# A minibinder against thioredoxin from Myxococcota

Target sequence: MSIADQLFASPGLTVVDFTAAWCGPCRQLAPVLHEIEQAYAGRARVVEVDTDEEPALAQAFRVTAMPTVVLLRDGREVGRFVGARPKKFVVGVVERALAGDVAIASP

Starting binder sequence: SSLLRAFRKRMRRFENRLEKELDDMDEDEVIDAMYDLFEEISEEVDRGERGDFREFQEEFEEAKDELLELLRRRRRRS

Computed backbone of the complex, before any changes:
């Protein structure tokens, strides 16, 4: 299964981390996203996309700054941000994206 | 290029304004303000040339790190 298949075929919330090995801020953001992956297991998944290995995918999402994080809900982009943002910021973005999923799925 | 010079000018203006408020901000607020500005500038560049965008981001990240270090030094001395 390709990374593109994981992004477009996956139900629910996918947090896509467009990253690169040479990128200092990417290394700062990675532990924050790891914490998100653990805290939101079963509700959100985190997928890393190395922009040097997946240049066409990065271009398709118009990624220019590193890191760029794109939030996909049922394969559709619902938000994005740039840079090694603080954890509170990232949690806020994830919660807003989940609120859309929860509102649709909730009684 | 003239685009790169326009970016540097906007970043210098923002940095100068932010320095006046540094003592009232925590590090997370500074980081968010800097990245908010970066995203605004990046949207404007998206209509133009993308050739030197990596250089733009490297300059931005350096400026951000310097500003955070300045804040840390002020906190240690006060």
């Amino acid at each position: 299964m390709s990374i593109a298949d994981q992004l477009f075929a996956s139900p629910g919330l996918t947090v896509v981390d467009f990253t690169a090995a040479w990128c200092g801020p990417c290394r700062q953001l990675a532990p924050v996203l790891h914490e998100i992956e653990q805290a939101y297991a079963g509700r959100a998944r985190v997928v890393e996309v190395d922009t040097d290995e997946e240049p066409a995918l990065a271009q398709a999402f118009r990624v220019t700054a590193m890191p760029t994080v794109v939030l996909l809900r049922d394969g559709r982009e619902v938000g994005r941000f740039v840079g090694a943002r603080p954890k509170k910021f990232v949690v806020g973005v994830v919660e807003r994206a989940l609120a859309g999923d929860v509102a649709i799925a909730s009684p | 290029s003239s685009l790169l010079r326009a970016f540097r000018k906007r970043m210098r203006r923002f940095e100068n304004r932010l320095e006046k408020e540094l003592d009232d901000m925590d590090e997370d607020e500074v980081i968010d303000a800097m990245y908010d500005l970066f995203e605004e500038i990046s949207e404007e560049v998206d209509r133009g040339e993308r050739g030197d965008f990596r250089e733009f981001q490297e300059e931005f990240e350096e400026a951000k790190d310097e500003l955070l270090e300045l804040l840390r030094r002020r906190r240690r001395r006060s």

All structures and outcomes here are computational predictions, judged at the binding interface rather than measured.

## The central contacts of helices 2 and 3

The first variant, Gln57Ser, was predicted to be very harmful. In binder helix 3, Gln57 had rested against target Ala65 and Met66 and hydrogen-bonded to the Met66 backbone. Serine, probably too short to reach, made no lasting contact. Binder Tyr35 also lost its hydrogen bond to the backbone of target Ala84.

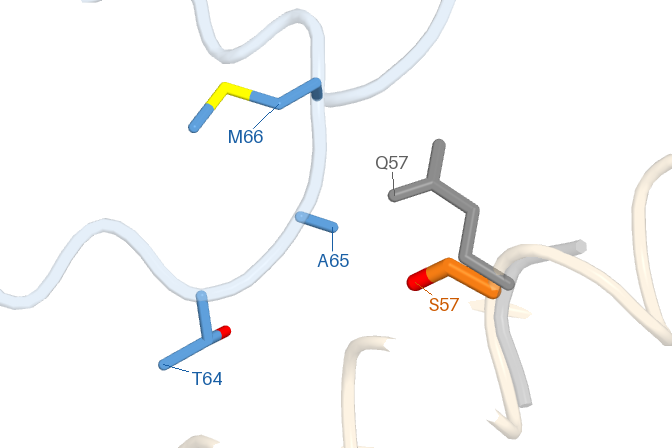
Gln57Ser beside target Thr64, Ala65 and Met66, with the old side chain gray, the new one orange and the target's residues blue. Here and below, any dashes link polar atoms that lie close in one sampled model; only those that persist from model to model count as bonds in the text.

With Asp28Tyr + Glu39Asp + Arg54Ser, predicted binding was greatly reduced. Binder Asp28 had touched target Pro86, Glu39 had engaged target Val82 and Arg85, and Arg54 had lain against target Trp22. The variant could not be placed reliably on the target, and no single replacement could be blamed.

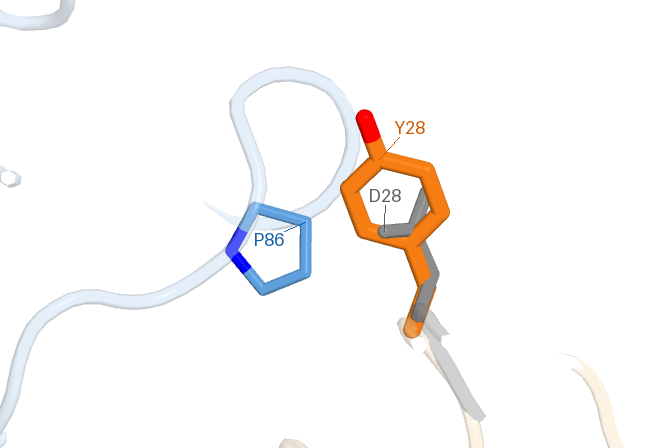
Asp28Tyr, overlaid on the earlier pose, near target Pro86.

Glu39Gln gave higher predicted affinity and became the running best. In binder helix 2, the glutamate had formed a salt bridge with target Arg85 and contacted Val82, hydrogen-bonding to its backbone. Glutamine kept the Val82 interactions, exchanged the salt bridge for a hydrogen bond, and reached target Phe81 and the backbone of Arg80. An amide can donate as well as accept hydrogen bonds, which probably suited this exposed target strand. Elsewhere, binder Tyr35 traded its hydrogen bond to target Ala84 for one to Arg85, and binder Gln57 packed less closely against target Met66.

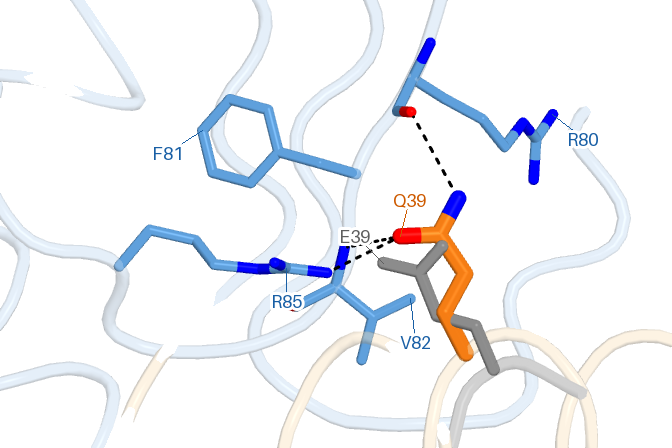
Glu39Gln with target Arg80, Phe81, Val82 and Arg85.

Gln57Met sharply lowered predicted affinity, leaving no dependable pose. Methionine has about the reach of glutamine but lacks the amide that bonded to the backbone of target Met66. Together with the serine result, this suggested that the position needed both length and a polar tip.

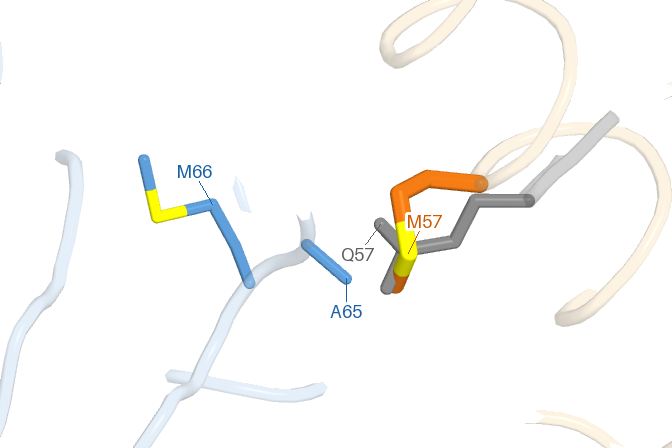
Gln57Met, overlaid on the earlier pose, beside target Ala65 and Met66.

Phe38Leu was predicted to be helpful and was carried forward. Like phenylalanine, the leucine in helix 2 nestled against target Ala65 and Val82. Binder Val45 gained contact with target Thr64, and binder Phe53 with Ala65, although Gln39 lost its hydrogen bond to the target's Val82 backbone. The smaller hydrophobic side chain may have let the neighboring surfaces settle closer together.

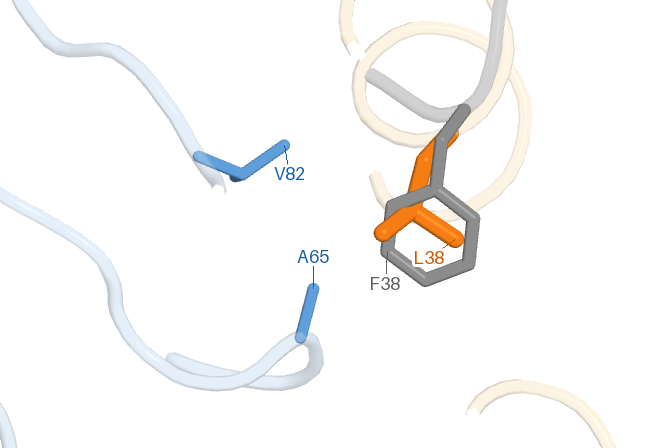
Phe38Leu against target Ala65 and Val82.

## The loop between helices 2 and 3

Predicted binding was essentially unchanged by Arg47Gln, which was not kept. Arg47, in the binder loop, had sat near the similarly charged target Arg62. Glutamine removed that pairing but only grazed target Gln59 and Arg62. Any repulsion had apparently cost little.

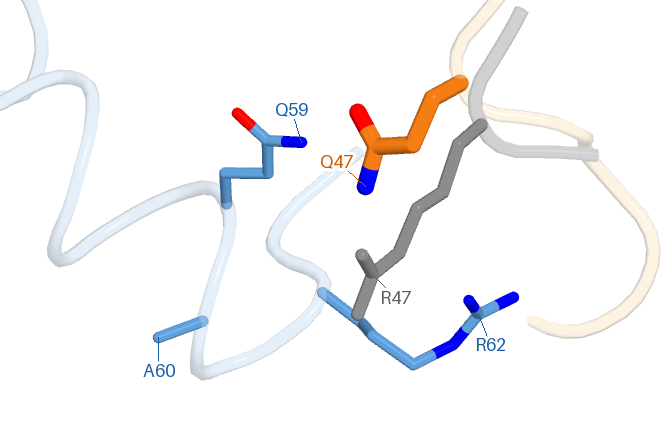
Arg47Gln near target Gln59, Ala60 and Arg62.

## Across the binding face

Asp32Asn + Val45Ile + Gln57Lys was predicted to be very harmful, and no credible complex emerged. Binder Asp32 had paired with target Arg85 and touched Pro86 and Phe89, Val45 had met target Thr64, and Gln57 had bonded to the target's Met66 backbone. The earlier variants made the loss of Gln57 a likely cause, though this one did not isolate it.

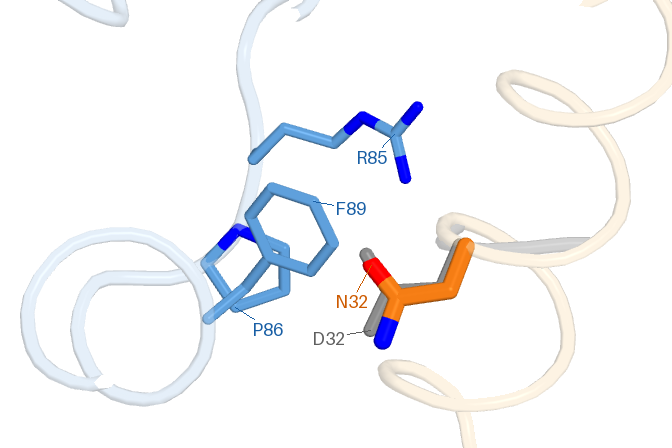
Asp32Asn, overlaid on the earlier pose, with target Arg85, Pro86 and Phe89.

For Gln39Val + Arg54Gln + Glu61Lys, predicted affinity was much lower, and the binder's placement became uncertain. Valine could not supply the side-chain hydrogen bonds that Gln39 had made to target Arg80 and Arg85. The other replacements altered the residues lying against target Trp22 and Pro25, so the loss may have had several sources.

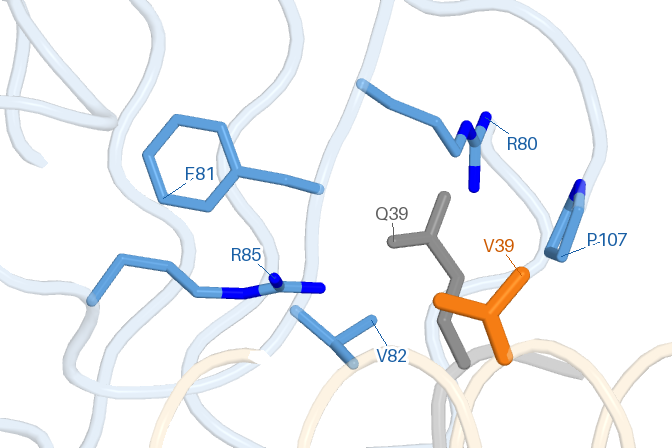
Gln39Val, overlaid on the earlier pose, near target Arg80, Phe81, Val82 and Arg85.

Ile31Val + Gln39Leu + Arg54Leu greatly reduced predicted binding and yielded no reliable pose. It shortened the side chain touching target Pro86, removed the amide at binder position 39, and took away the arginine beside target Trp22. Arginine can lie favorably along an aromatic ring, but its importance here could not be separated from the other changes.

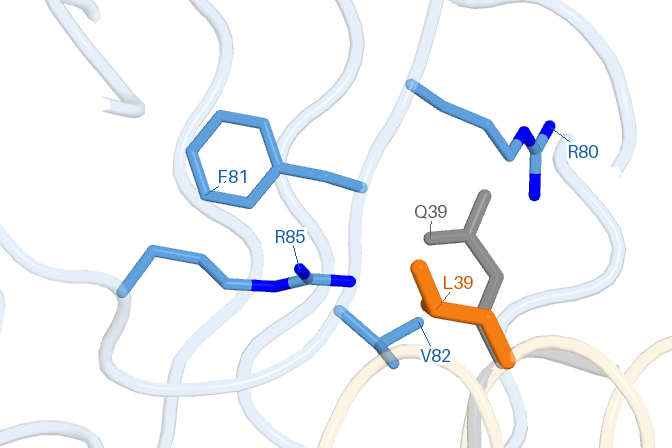
Gln39Leu, overlaid on the earlier pose, near target Arg80, Phe81, Val82 and Arg85.

Asp36Val alone was predicted to do severe harm, with no convincing pose remaining. Asp36 in helix 2 had formed a salt bridge with target Arg85. Valine cannot pair with a charge, and its branched side chain is a poor helix former. Either could have contributed.

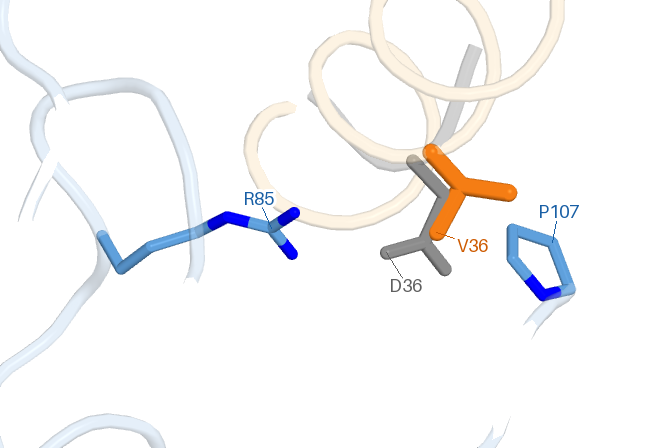
Asp36Val, overlaid on the earlier pose, near target Arg85 and Pro107.

Predicted affinity fell steeply with Asp28Leu + Arg54Ser + Glu61Leu. The original side chains had touched target Pro86, Trp22 and Pro25, respectively, and the variant had no trustworthy placement. Every variant that replaced Arg54 had fared badly, but each had also carried other replacements.

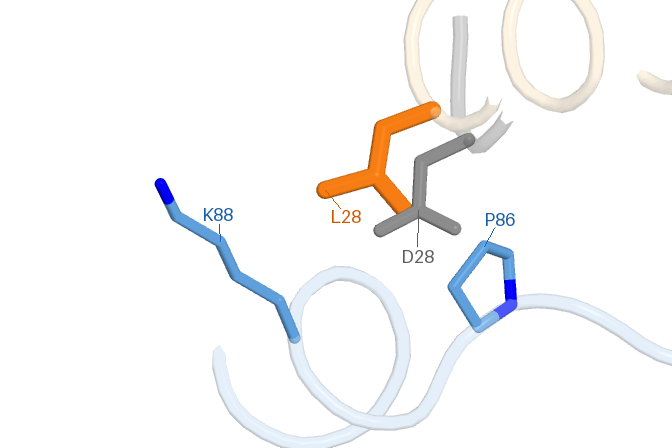
Asp28Leu, overlaid on the earlier pose, near target Pro86 and Lys88.

Met11Leu + Asp32Asn + Arg50Leu improved predicted binding and became the running best. Position 11, in binder helix 1, had no persistent target contact before or after. Asn32 still touched target Pro86 and Phe89, and held Arg85 through side-chain and backbone hydrogen bonds in place of the salt bridge. In helix 3, Arg50 had contacted target Gln59, whereas Leu50 leaned against Thr64. Binder Ser42 gained a backbone hydrogen bond with target Thr64, and binder Arg47 now met target Gln59.

A closer fit around Thr64 may explain the gain, but the credit belonged to the three replacements together. Asn32 was evidently tolerable in this setting, which strengthened the suspicion that Gln57Lys had spoiled the earlier variant containing it.

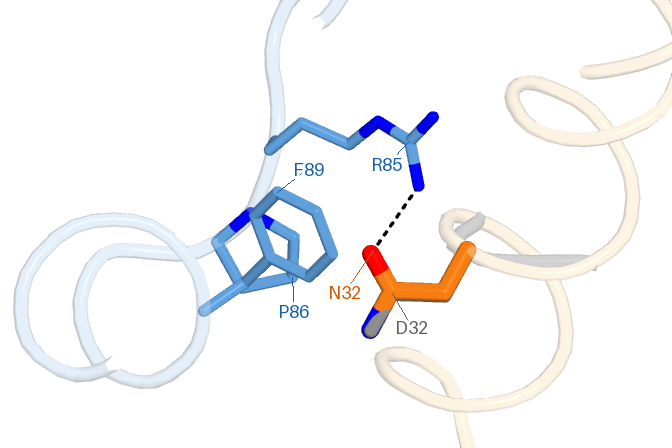
Asp32Asn with target Arg85, Pro86 and Phe89.

## The far end of helix 3

Leu71Phe was predicted to be harmless but brought no gain, so it was not kept. Neither side chain made sustained contact with the target.

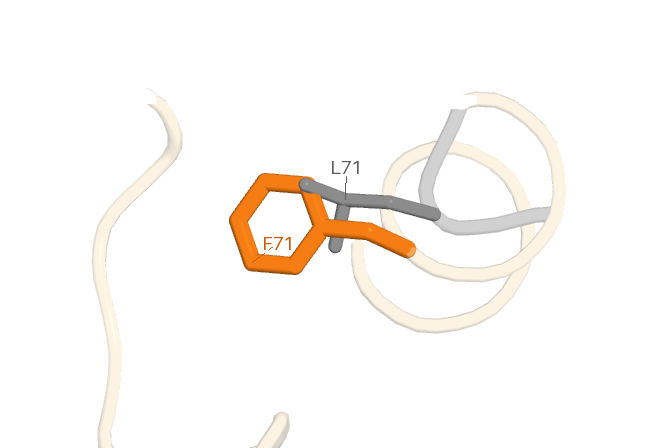
Leu71Phe, with no target residue close enough to be drawn.

Arg76Ala left predicted affinity about the same, and the running best stood. The arginine had not engaged the target, and neither did alanine, so removing the charge apparently mattered little.

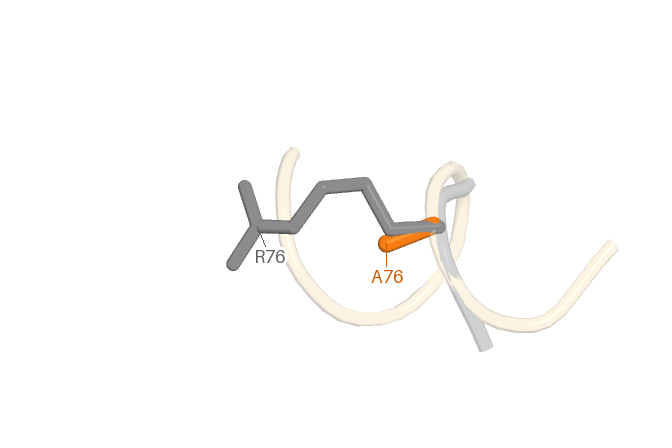
Arg76Ala, with no target residue near enough to show.

## The middle of helix 2

Leu38Arg was predicted to be highly harmful. Leucine had covered target Ala65 and Val82. The binder now adopted a different pose, in which Arg38 formed a salt bridge with target Glu77 and lay near the positive charge of target Arg80. The nonpolar patch had accepted phenylalanine and leucine but probably could not bury a charge, and the new salt bridge did not compensate.

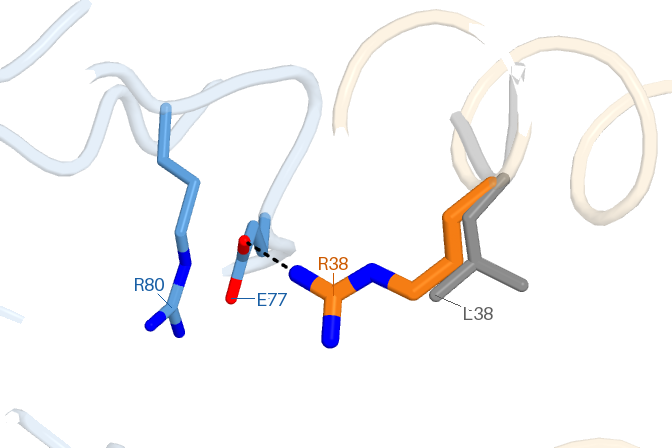
Leu38Arg near target Glu77 and Arg80, with the old binder overlaid on the new pose.

## The binder's C-terminus

With Ser78Arg, predicted binding was effectively unchanged, and the replacement was not adopted. Neither serine nor arginine at the tip of the chain had a lasting hold on the target.

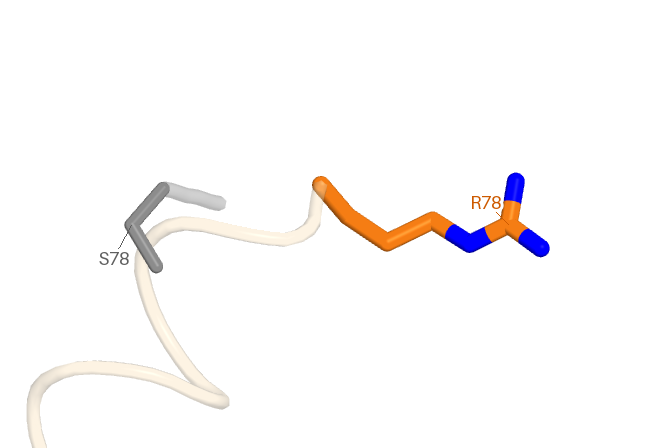
Ser78Arg, with the old binder overlaid on the new pose and no target residue close enough to be drawn.

## What this target wants from a binder

The best design carried Met11Leu + Asp32Asn + Phe38Leu + Glu39Gln + Arg50Leu. Its predicted affinity was much higher than that of the starting binder, and its interface was modelled with confidence.

Final binder sequence: SSLLRAFRKRLRRFENRLEKELDDMDEDEVINAMYDLLQEISEEVDRGELGDFREFQEEFEEAKDELLELLRRRRRRS

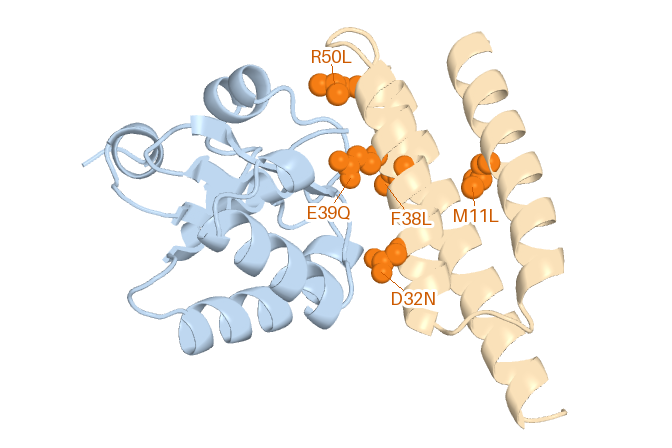
The final complex, with the target pale blue, the binder pale orange and the side chains that differ from the start as orange spheres.

The predictions favored polar side chains able to reach the target's exposed backbone: binder Gln57 for Met66, and binder Gln39 for Arg80 and Val82. Between these target segments, Ala65 and Val82 suited a hydrophobic residue at binder position 38, with leucine preferred to phenylalanine. Target Arg85 was held by the charge of binder Asp36, supported by hydrogen bonds from Asn32, Tyr35 and Gln39.

Around these anchors, binder Val45, Leu50 and Phe53 gathered at target Thr64, Asp28 and Ile31 met target Pro86, and Arg54 and Glu61 met target Trp22 and Pro25. None of these was tested alone, so their individual requirements remained uncertain.

The predictions argued against shortening Gln57 or removing its amide, placing arginine at position 38, and exchanging Asp36 for valine. Nonpolar residues at position 39 were also disfavored, though only in combinations. Replacements near the binder's C-terminus, away from the target, offered no predicted gain.